Biochemist: How does a binder grip a greasy patch ringed by positive charges? That is the problem at this site on cytoglobin, where leucine, valine and alanine lie among lysines, histidines and an arginine.

The target sequence is: MEKVPGAMETERRERSEELSEAERKAVQETWARVYANCEDVGVAILVRFFVNFPSAKQYFSQFQHMEDPVEMEQSTQLRKHARRVMGALNTVLENLHDPDKVSSVLALVGKAHALKHKVEPVYFKILSGVIVEVIAEEFADNFPAETQRAWAKVRSLIYTHVTAAYKEVGWGQQIPHATVPPATLPSSLP

The starting minibinder, of 93 residues, is: DEEEVRKEADDEYRLIIKVLKQVYFYDDDDEDDEESDEKFLKEIGEEELKFAIKILKKKYEKSSNDEKKERIKEYIDKLIEELIEKIREEKRQ

Here is the predicted structure of the unmutated complex.
């Protein structure tokens, strides 16, 4: 059966969303330990995110002028946002077995960020990369290549759904001159 | 069994509202009560409300259980009513 190029890419996108049972377990098991300390880990993630990618602070008026990591770590508002970020990711990861739920959750996340917060979609790729870095550090010498690949699939799943949501609401019809991503984006993850 | 499928529909709706609250930085009560959800729905924009409706309609179409479909439809109708009210308020301004 012959496939048109657009149909083939759509099928690949759908297949890339399907992690194996073993991959889902690896992600959920490593996530469960991290989520037990979700506020502290979430704060570490956000501090690293804002320190390494300061342009991301443009979307958070209360954090724009914070440059000291110690001040960030003590911020009640940053800790509250960390709970939101960790909670949203937990919602996705709890539902990995159900592609329709994952699709629905990520569509809501993407569309709201595109329309309400007007966040450049590349920051989802940046943030998820920081998240995996922090997770890997929490597991030090017990984060094998198989687990790393499983998390790479989760990152790809998230970014694919978010960018599809952005496209659906018409993002990209306007040149994003005010929100240019940092030139030194991480390129170590697939 | 029928109580179980109605709970599934309630959980799907609650998931949508929970995610919307997270992405809108809405809090602080973090409660699952209807009064908090109703207040939140008045604060979101028309386009986001349309997203929620669209997602629920898709779930309605995929459901094969009549009780679940009916419960999902109740939520769809509720959100449509809120959307209509938002449109009326914009026209009054």
């Amino acid at each position: 059966m012959e496939k048109v190029p657009g149909a083939m890419e759509t099928e690949r996108r759908e297949r890339s969303e399907e992690l194996s049972e073993a991959e889902r377990k690896a992600v959920q098991e490593t996530w469960a330990r991290v989520y037990a300390n979700c506020e502290d880990v979430g704060v570490a993630i956000l501090v690293r995110f804002f320190v390494n990618f300061p342009s991301a602070k443009q979307y958070f008026s209360q954090f724009q002028h914070m440059e000291d990591p110690v001040e960030m770590e003590q911020s009640t508002q940053l800790r509250k946002h960390a709970r939101r970020v960790m909670g949203a990711l937990n919602t996705v990861l709890e539902n990995l077995h159900d592609p329709d739920k994952v699709s629905s959750v990520l569509a809501l996340v993407g569309k709201a960020h595109a329309l309400k917060h007007k966040v450049e979609p590349v920051y989802f790729k940046i943030l998820s990369g920081v998240i995996v870095e922090v997770i890997a550090e929490e597991f030090a010498d017990n984060f094998p290549a198989e687990t790393q690949r499983a998390w790479a699939k989760v990152r790809s799943l998230i970014y694919t759904h978010v960018t599809a949501a952005y496209k659906e609401v018409g993002w990209g019809q306007q040149i994003p001159h005010a929100t240019v991503p940092p030139a030194t984006l991480p390129s170590s993850l697939p | 069994d029928e109580e179980e499928v109605r709970k599934e529909a309630d959980d799907e709706y609650r998931l949508i509202i929970k995610v919307l609250k997270q992405v809108y930085f809405y809090d602080d009560d973090d409660e699952d009560d209807e009064e908090s959800d109703e207040k939140f729905l008045k604060e979101i924009g028309e386009e986001e409300l349309k997203f929620a409706i669209k997602i629920l309609k898709k779930k309605y179409e995929k459901s094969s259980n009549d009780e679940k479909k009916e419960r999902i439809k109740e939520y769809i109708d509720k959100l449509i009513e809120e959307l209509i009210e938002k449109i009326r308020e914009e026209k009054r301004q």

Structural biologist: Every structure and binding effect here is a computed prediction, with no laboratory measurement behind it. Initially, the binder's first helix lays Leu15, Val19, Leu20 and Val23 across the target's Val105, Leu108, Val109 and Ala112. The following loop reaches target Arg84, while the third helix lies against target Lys111 and Leu115. Each step is made on, and compared with, the best design so far, called the reference.

Biochemist: What does Leu20Met do in the first helix?

Structural biologist: The modelled interaction gets stronger, and this becomes the reference. Both side chains touch target Leu108, but unbranched, flexible methionine may let the helices settle differently. Elsewhere, binder Leu15 gains target Thr91, binder Glu48 forms a salt bridge with target Lys116, and binder Phe51 trades target Leu115 for Ala107.

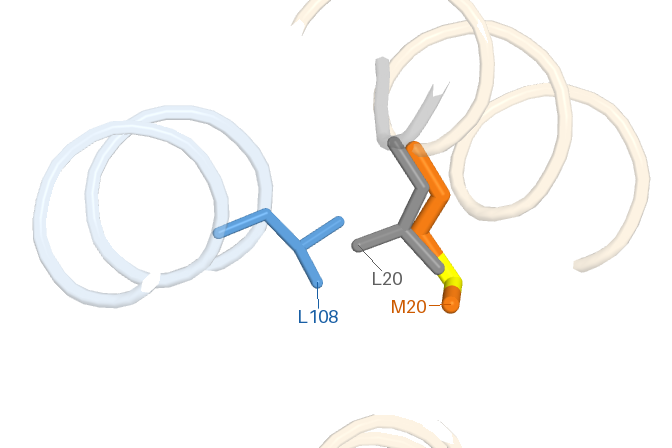
Leu20Met beside target Leu108, with the old side chain gray, the new one orange and the target blue. Throughout, dashed lines are the polar contacts of just the one model drawn; the text counts only contacts that most of the models share.

Biochemist: And Asp11Glu + Phe51Ile + Lys54Ser?

Structural biologist: It ranks better, and all three changes are kept. In the third helix, Ile51 touches target Lys111 and Leu115, where phenylalanine touched Ala107, Leu108 and Lys111. Ser54 gives up a salt bridge to target Glu168 and grazes Lys111. Position 11 has no lasting contact either way. Less positive charge near target Lys111 may help, but the effects cannot be separated.

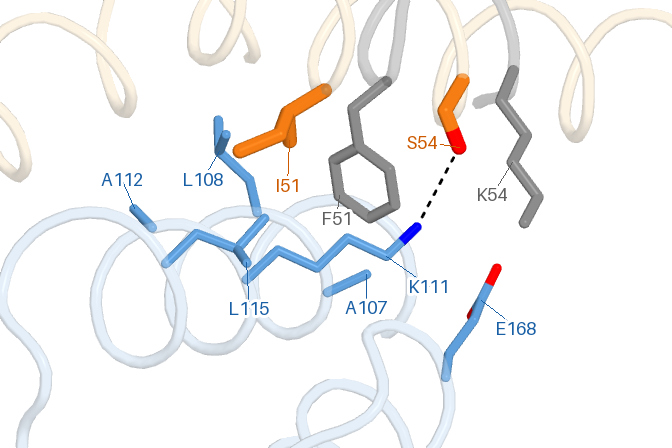
Phe51Ile and Lys54Ser with target Ala107, Leu108, Lys111, Leu115 and Glu168.

Biochemist: What about Gln22Leu + Phe25Asp?

Structural biologist: Computed binding is about level, so the reference stands. Position 22, in the first helix, extends its contact from target Ala88 to Arg84 and Gly87. In the loop, Asp25 loses the ring's contacts with target His81 and His117 and pairs with Arg84, which binder Asp27 lets go. Gains and losses may cancel.

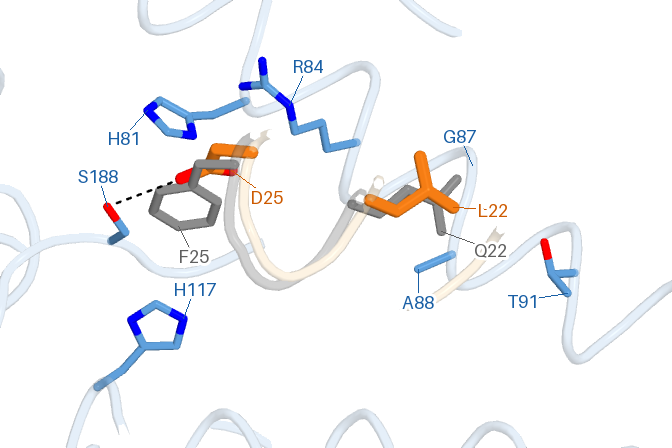
Gln22Leu and Phe25Asp with target His81, Arg84, Gly87, Ala88 and His117.

Biochemist: How does Phe25Tyr + Glu47Lys fare?

Structural biologist: It ranks about the same and is not kept. Tyrosine meets target His81, Arg84 and His117 just as phenylalanine does, so its hydroxyl seems to add little. Lys47, in the third helix, loses the glutamate's contact with target Leu115.

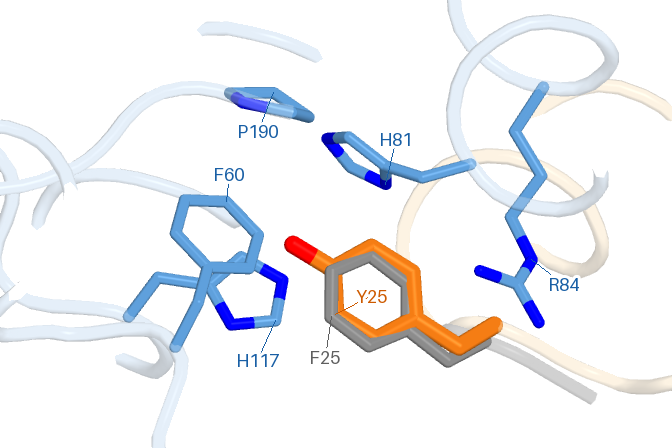
Phe25Tyr among target Phe60, His81, Arg84 and His117.

Biochemist: Suppose the step is Gln22Leu + Lys59Val?

Structural biologist: Computed binding goes up, and both changes enter the reference. Leu22 again spreads over target Arg84, Gly87 and Ala88, where the two small residues plausibly leave room for a nonpolar side chain. In the third helix, Val59 only brushes target Ser104, to which the lysine was hydrogen bonded. Binder Glu12 also gains target Lys101. This step alone cannot divide the credit.

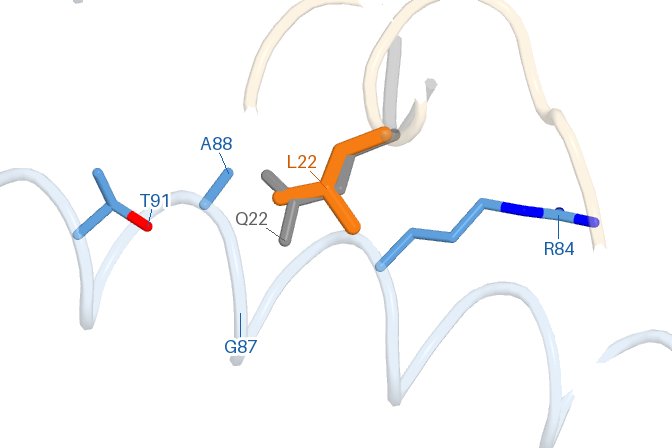
Gln22Leu against target Arg84, Gly87, Ala88 and Thr91.

Biochemist: What happens on reversing just one, with Leu22Gln?

Structural biologist: The design ranks worse, so leucine stays. Glutamine keeps target Ala88 but loses Arg84 and Gly87. Because Val59 is still present, this isolates a benefit of leucine over glutamine, probably from its broader contact.

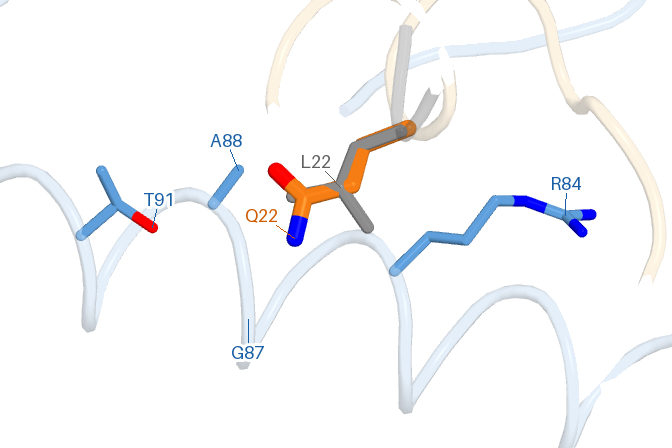
Leu22Gln with target Arg84, Gly87, Ala88 and Thr91.

Biochemist: And Glu48Val, in the third helix?

Structural biologist: The modelled interaction gets weaker, and Glu48 is retained. Valine cannot form the salt bridge to target Lys116 and hardly reaches it. The binder's first helix also loses contacts with target Thr91, Gly87 and Ala112, so the cost may reflect altered seating rather than simply the missing charge.

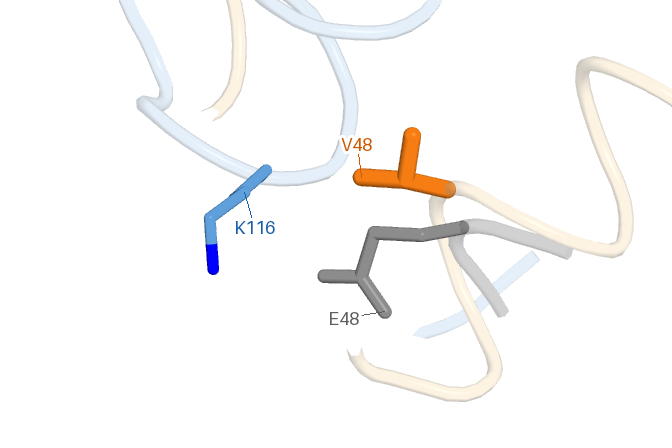
Glu48Val beside target Lys116.

Biochemist: What does Leu22Asn give?

Structural biologist: Computed binding holds roughly steady, and the reference keeps leucine. Asparagine loses target Gly87 and Ala88, but stays against Arg84 and hydrogen bonds to its backbone. That bond, which the longer glutamine does not show, may compensate for the lost packing.

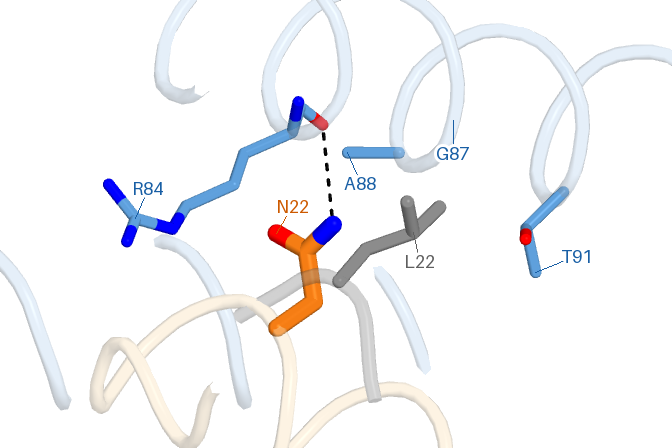
Leu22Asn near target Arg84, Gly87, Ala88 and Thr91.

Biochemist: How about Glu11Lys + Leu22Met + Tyr24Phe?

Structural biologist: The ranking hardly moves, and none is carried forward. Position 11 still has no stable target contact, and Met22 keeps target Gly87 and Ala88 while losing Arg84. At the end of the first helix, Phe24 rests on target Ala112 and Lys116 as tyrosine does, suggesting that the hydroxyl is dispensable.

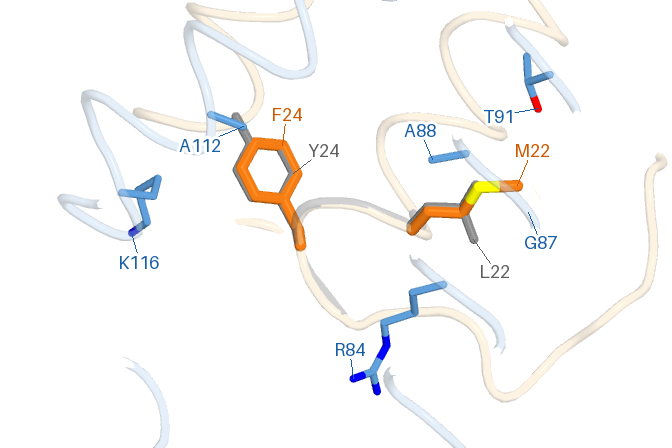
Leu22Met and Tyr24Phe with target Arg84, Gly87, Ala88, Ala112 and Lys116.

Biochemist: What comes of Leu15Tyr + Val19Ala + Glu48Tyr?

Structural biologist: It ranks far worse and is discarded. The binder cannot be placed reliably, so its new contacts are unknown. In the reference, Leu15 sits against target Thr91, Lys101 and Val105, and binder Val19 covers target Val105 and Leu108. Tyr15 may crowd its space, Ala19 may leave a gap, and Tyr48 lacks the charge to pair with target Lys116. Any could contribute.

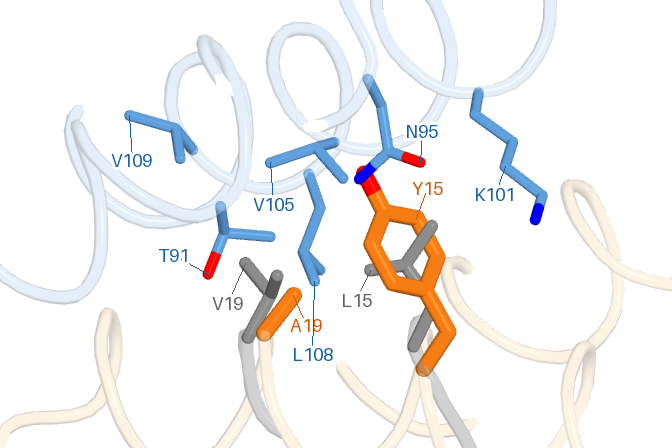
Leu15Tyr and Val19Ala with target Thr91, Lys101, Val105 and Leu108.

Biochemist: And Tyr24Lys + Glu47Gln?

Structural biologist: Computed binding goes down, so neither is kept. Lys24 leaves the ring's place on target Ala112 and Lys116 and just skims Arg84, while binder Gln47 settles more firmly on target Leu115. The whole binder shifts, its Glu12 losing target Lys101 and its Leu15 losing target Thr91. Replacing a ring with a positive charge beside a target lysine is the likelier cause, though it is not isolated.

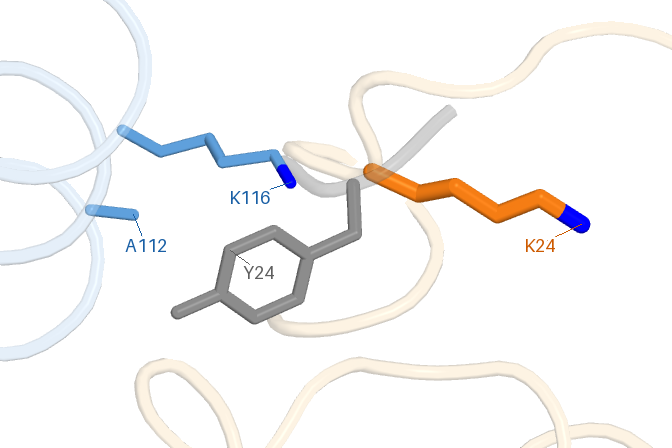
Tyr24Lys with target Ala112 and Lys116.

Biochemist: What does a larger ring do, in Phe25Trp?

Structural biologist: The modelled interaction is about as strong as before, and phenylalanine remains. Tryptophan keeps target His81 and Arg84, loses His117, and reaches Phe60 and Leu189. The extra reach brings no evident advantage.

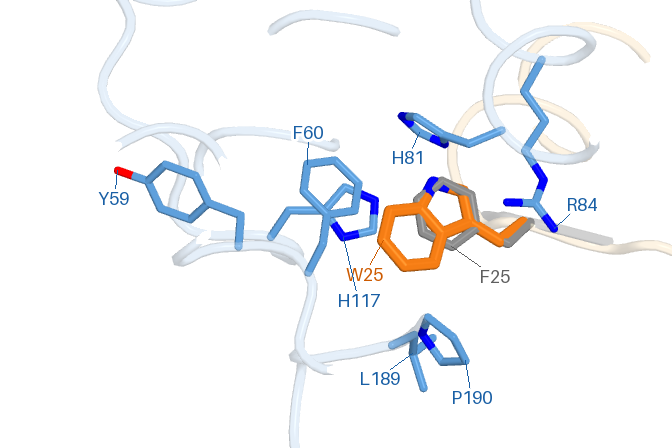
Phe25Trp among target Phe60, His81, Arg84, His117 and Leu189.

Biochemist: How does Leu15Ala + Phe25Asp + Asp33Ser compare?

Structural biologist: Computed binding goes down sharply, and the reference stands. No trustworthy arrangement of the complex emerges. Binder Asp33, in the loop, has no regular target contact to lose, and Asp25 is tolerated alongside Leu22 in an earlier step. Suspicion therefore falls on Ala15, probably too short to cover target Thr91, Lys101 and Val105, though the combination could matter.

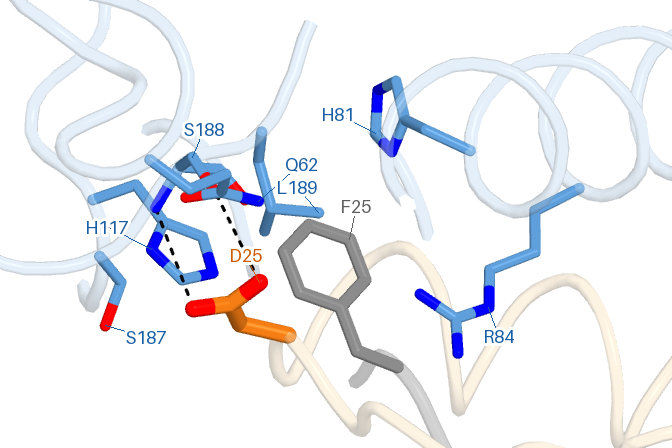
Phe25Asp with target His81, Arg84 and His117.

Biochemist: What about Val19Ile + Val23Thr + Ile51Asp?

Structural biologist: The modelled interaction gets much weaker, and all three are dropped. Ile19 keeps target Val105 and Leu108 and adds Thr91. Thr23 retains target Val109 and the backbone hydrogen bond to His117, but loses Ala112 and His113. Asp51 exchanges packing against target Lys111 and Leu115 for a salt bridge to Lys111. Polar groups must shed water to enter an interface, and that cost may outweigh the new pairing, but no single change can be blamed.

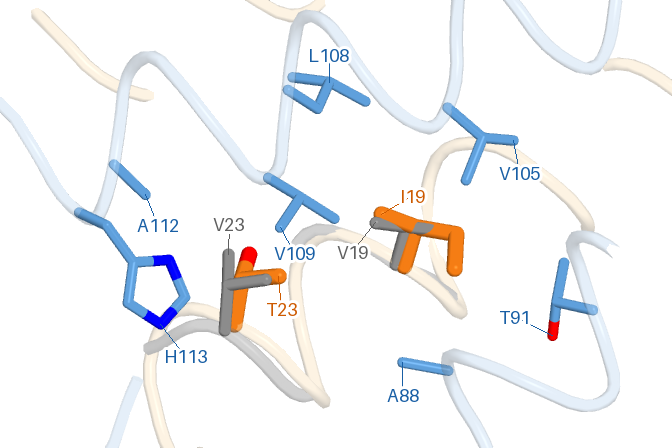
Val19Ile and Val23Thr with target Thr91, Val105, Leu108, Val109, Ala112 and His113.

Biochemist: And Phe25His + Glu48Pro?

Structural biologist: It ranks about even, leaving the reference in place. His25 keeps target Arg84 but loses His81 and His117, and Pro48 gives up the bridge to target Lys116. Binder Glu11 gains a bridge to target Lys101, while binder Glu12 nears the like charge of target Asp98. The contacts do not readily explain this tolerance, especially as proline tends to disrupt helices. The bridge from position 48 is apparently not essential.

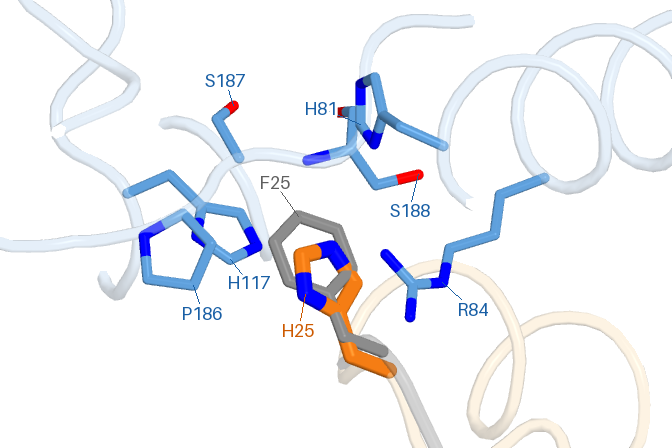
Phe25His near target His81, Arg84 and His117.

Biochemist: What happens with Leu15His + Met20Leu + Ser54Asp?

Structural biologist: The design ranks far worse and is set aside. Its placement is too uncertain to read contacts from. His15 puts a polar ring where leucine meets target Thr91, Lys101 and Val105. Leu20 undoes the earlier gain beside target Leu108, and Asp54 replaces a serine that now hydrogen bonds to target Lys111. Position 15 is again a suspect, without being isolated.

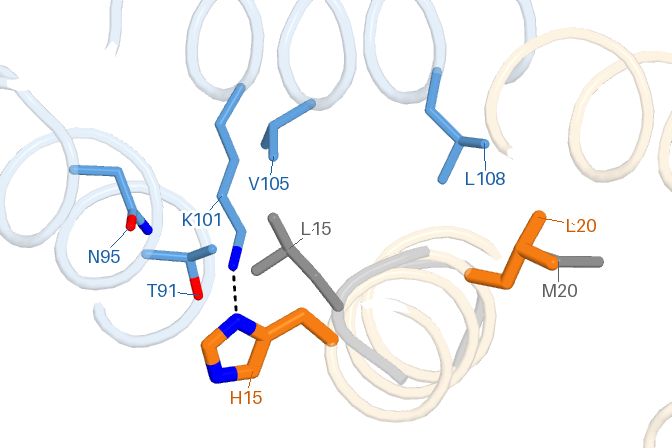
Leu15His and Met20Leu with target Thr91, Lys101, Val105 and Leu108.

Biochemist: Which design comes out best overall?

Structural biologist: The one carrying Asp11Glu + Leu20Met + Gln22Leu + Phe51Ile + Lys54Ser + Lys59Val. It ranks far better than the start, and its interface is predicted with confidence.

Its sequence is: DEEEVRKEADEEYRLIIKVMKLVYFYDDDDEDDEESDEKFLKEIGEEELKIAISILKKVYEKSSNDEKKERIKEYIDKLIEELIEKIREEKRQ

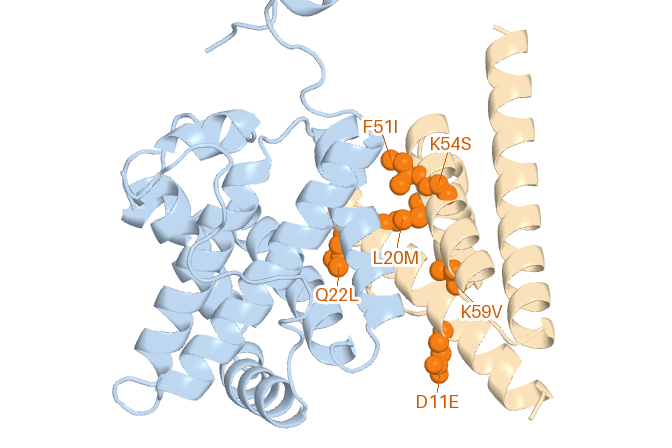
The whole final complex, with the target pale blue, the binder pale orange and side chains that differ from the start as orange spheres.

Biochemist: So what does this target want from a binder?

Structural biologist: The predictions favor a nonpolar helical face, with binder Leu15, Val19, Met20 and Val23 covering the target's Val105, Leu108, Val109 and Ala112, supported by binder Ile51 and Ile55. Single changes favor methionine over leucine at binder position 20, leucine over glutamine at 22, where a hydrogen-bonding asparagine also serves, and glutamate over valine at 48. At the rim, position 24 suits an aromatic ring, while 25 accepts several different ones. Binder Asp27 and Glu48 pair with target Arg84 and Lys116.

The predictions argue against replacing binder Leu15, shrinking Val19, making positions 23 and 51 polar, or putting lysine at 24, although each warning comes from combined changes. They favor keeping the centre nonpolar and closely fitted, with charge pairing left to the edges.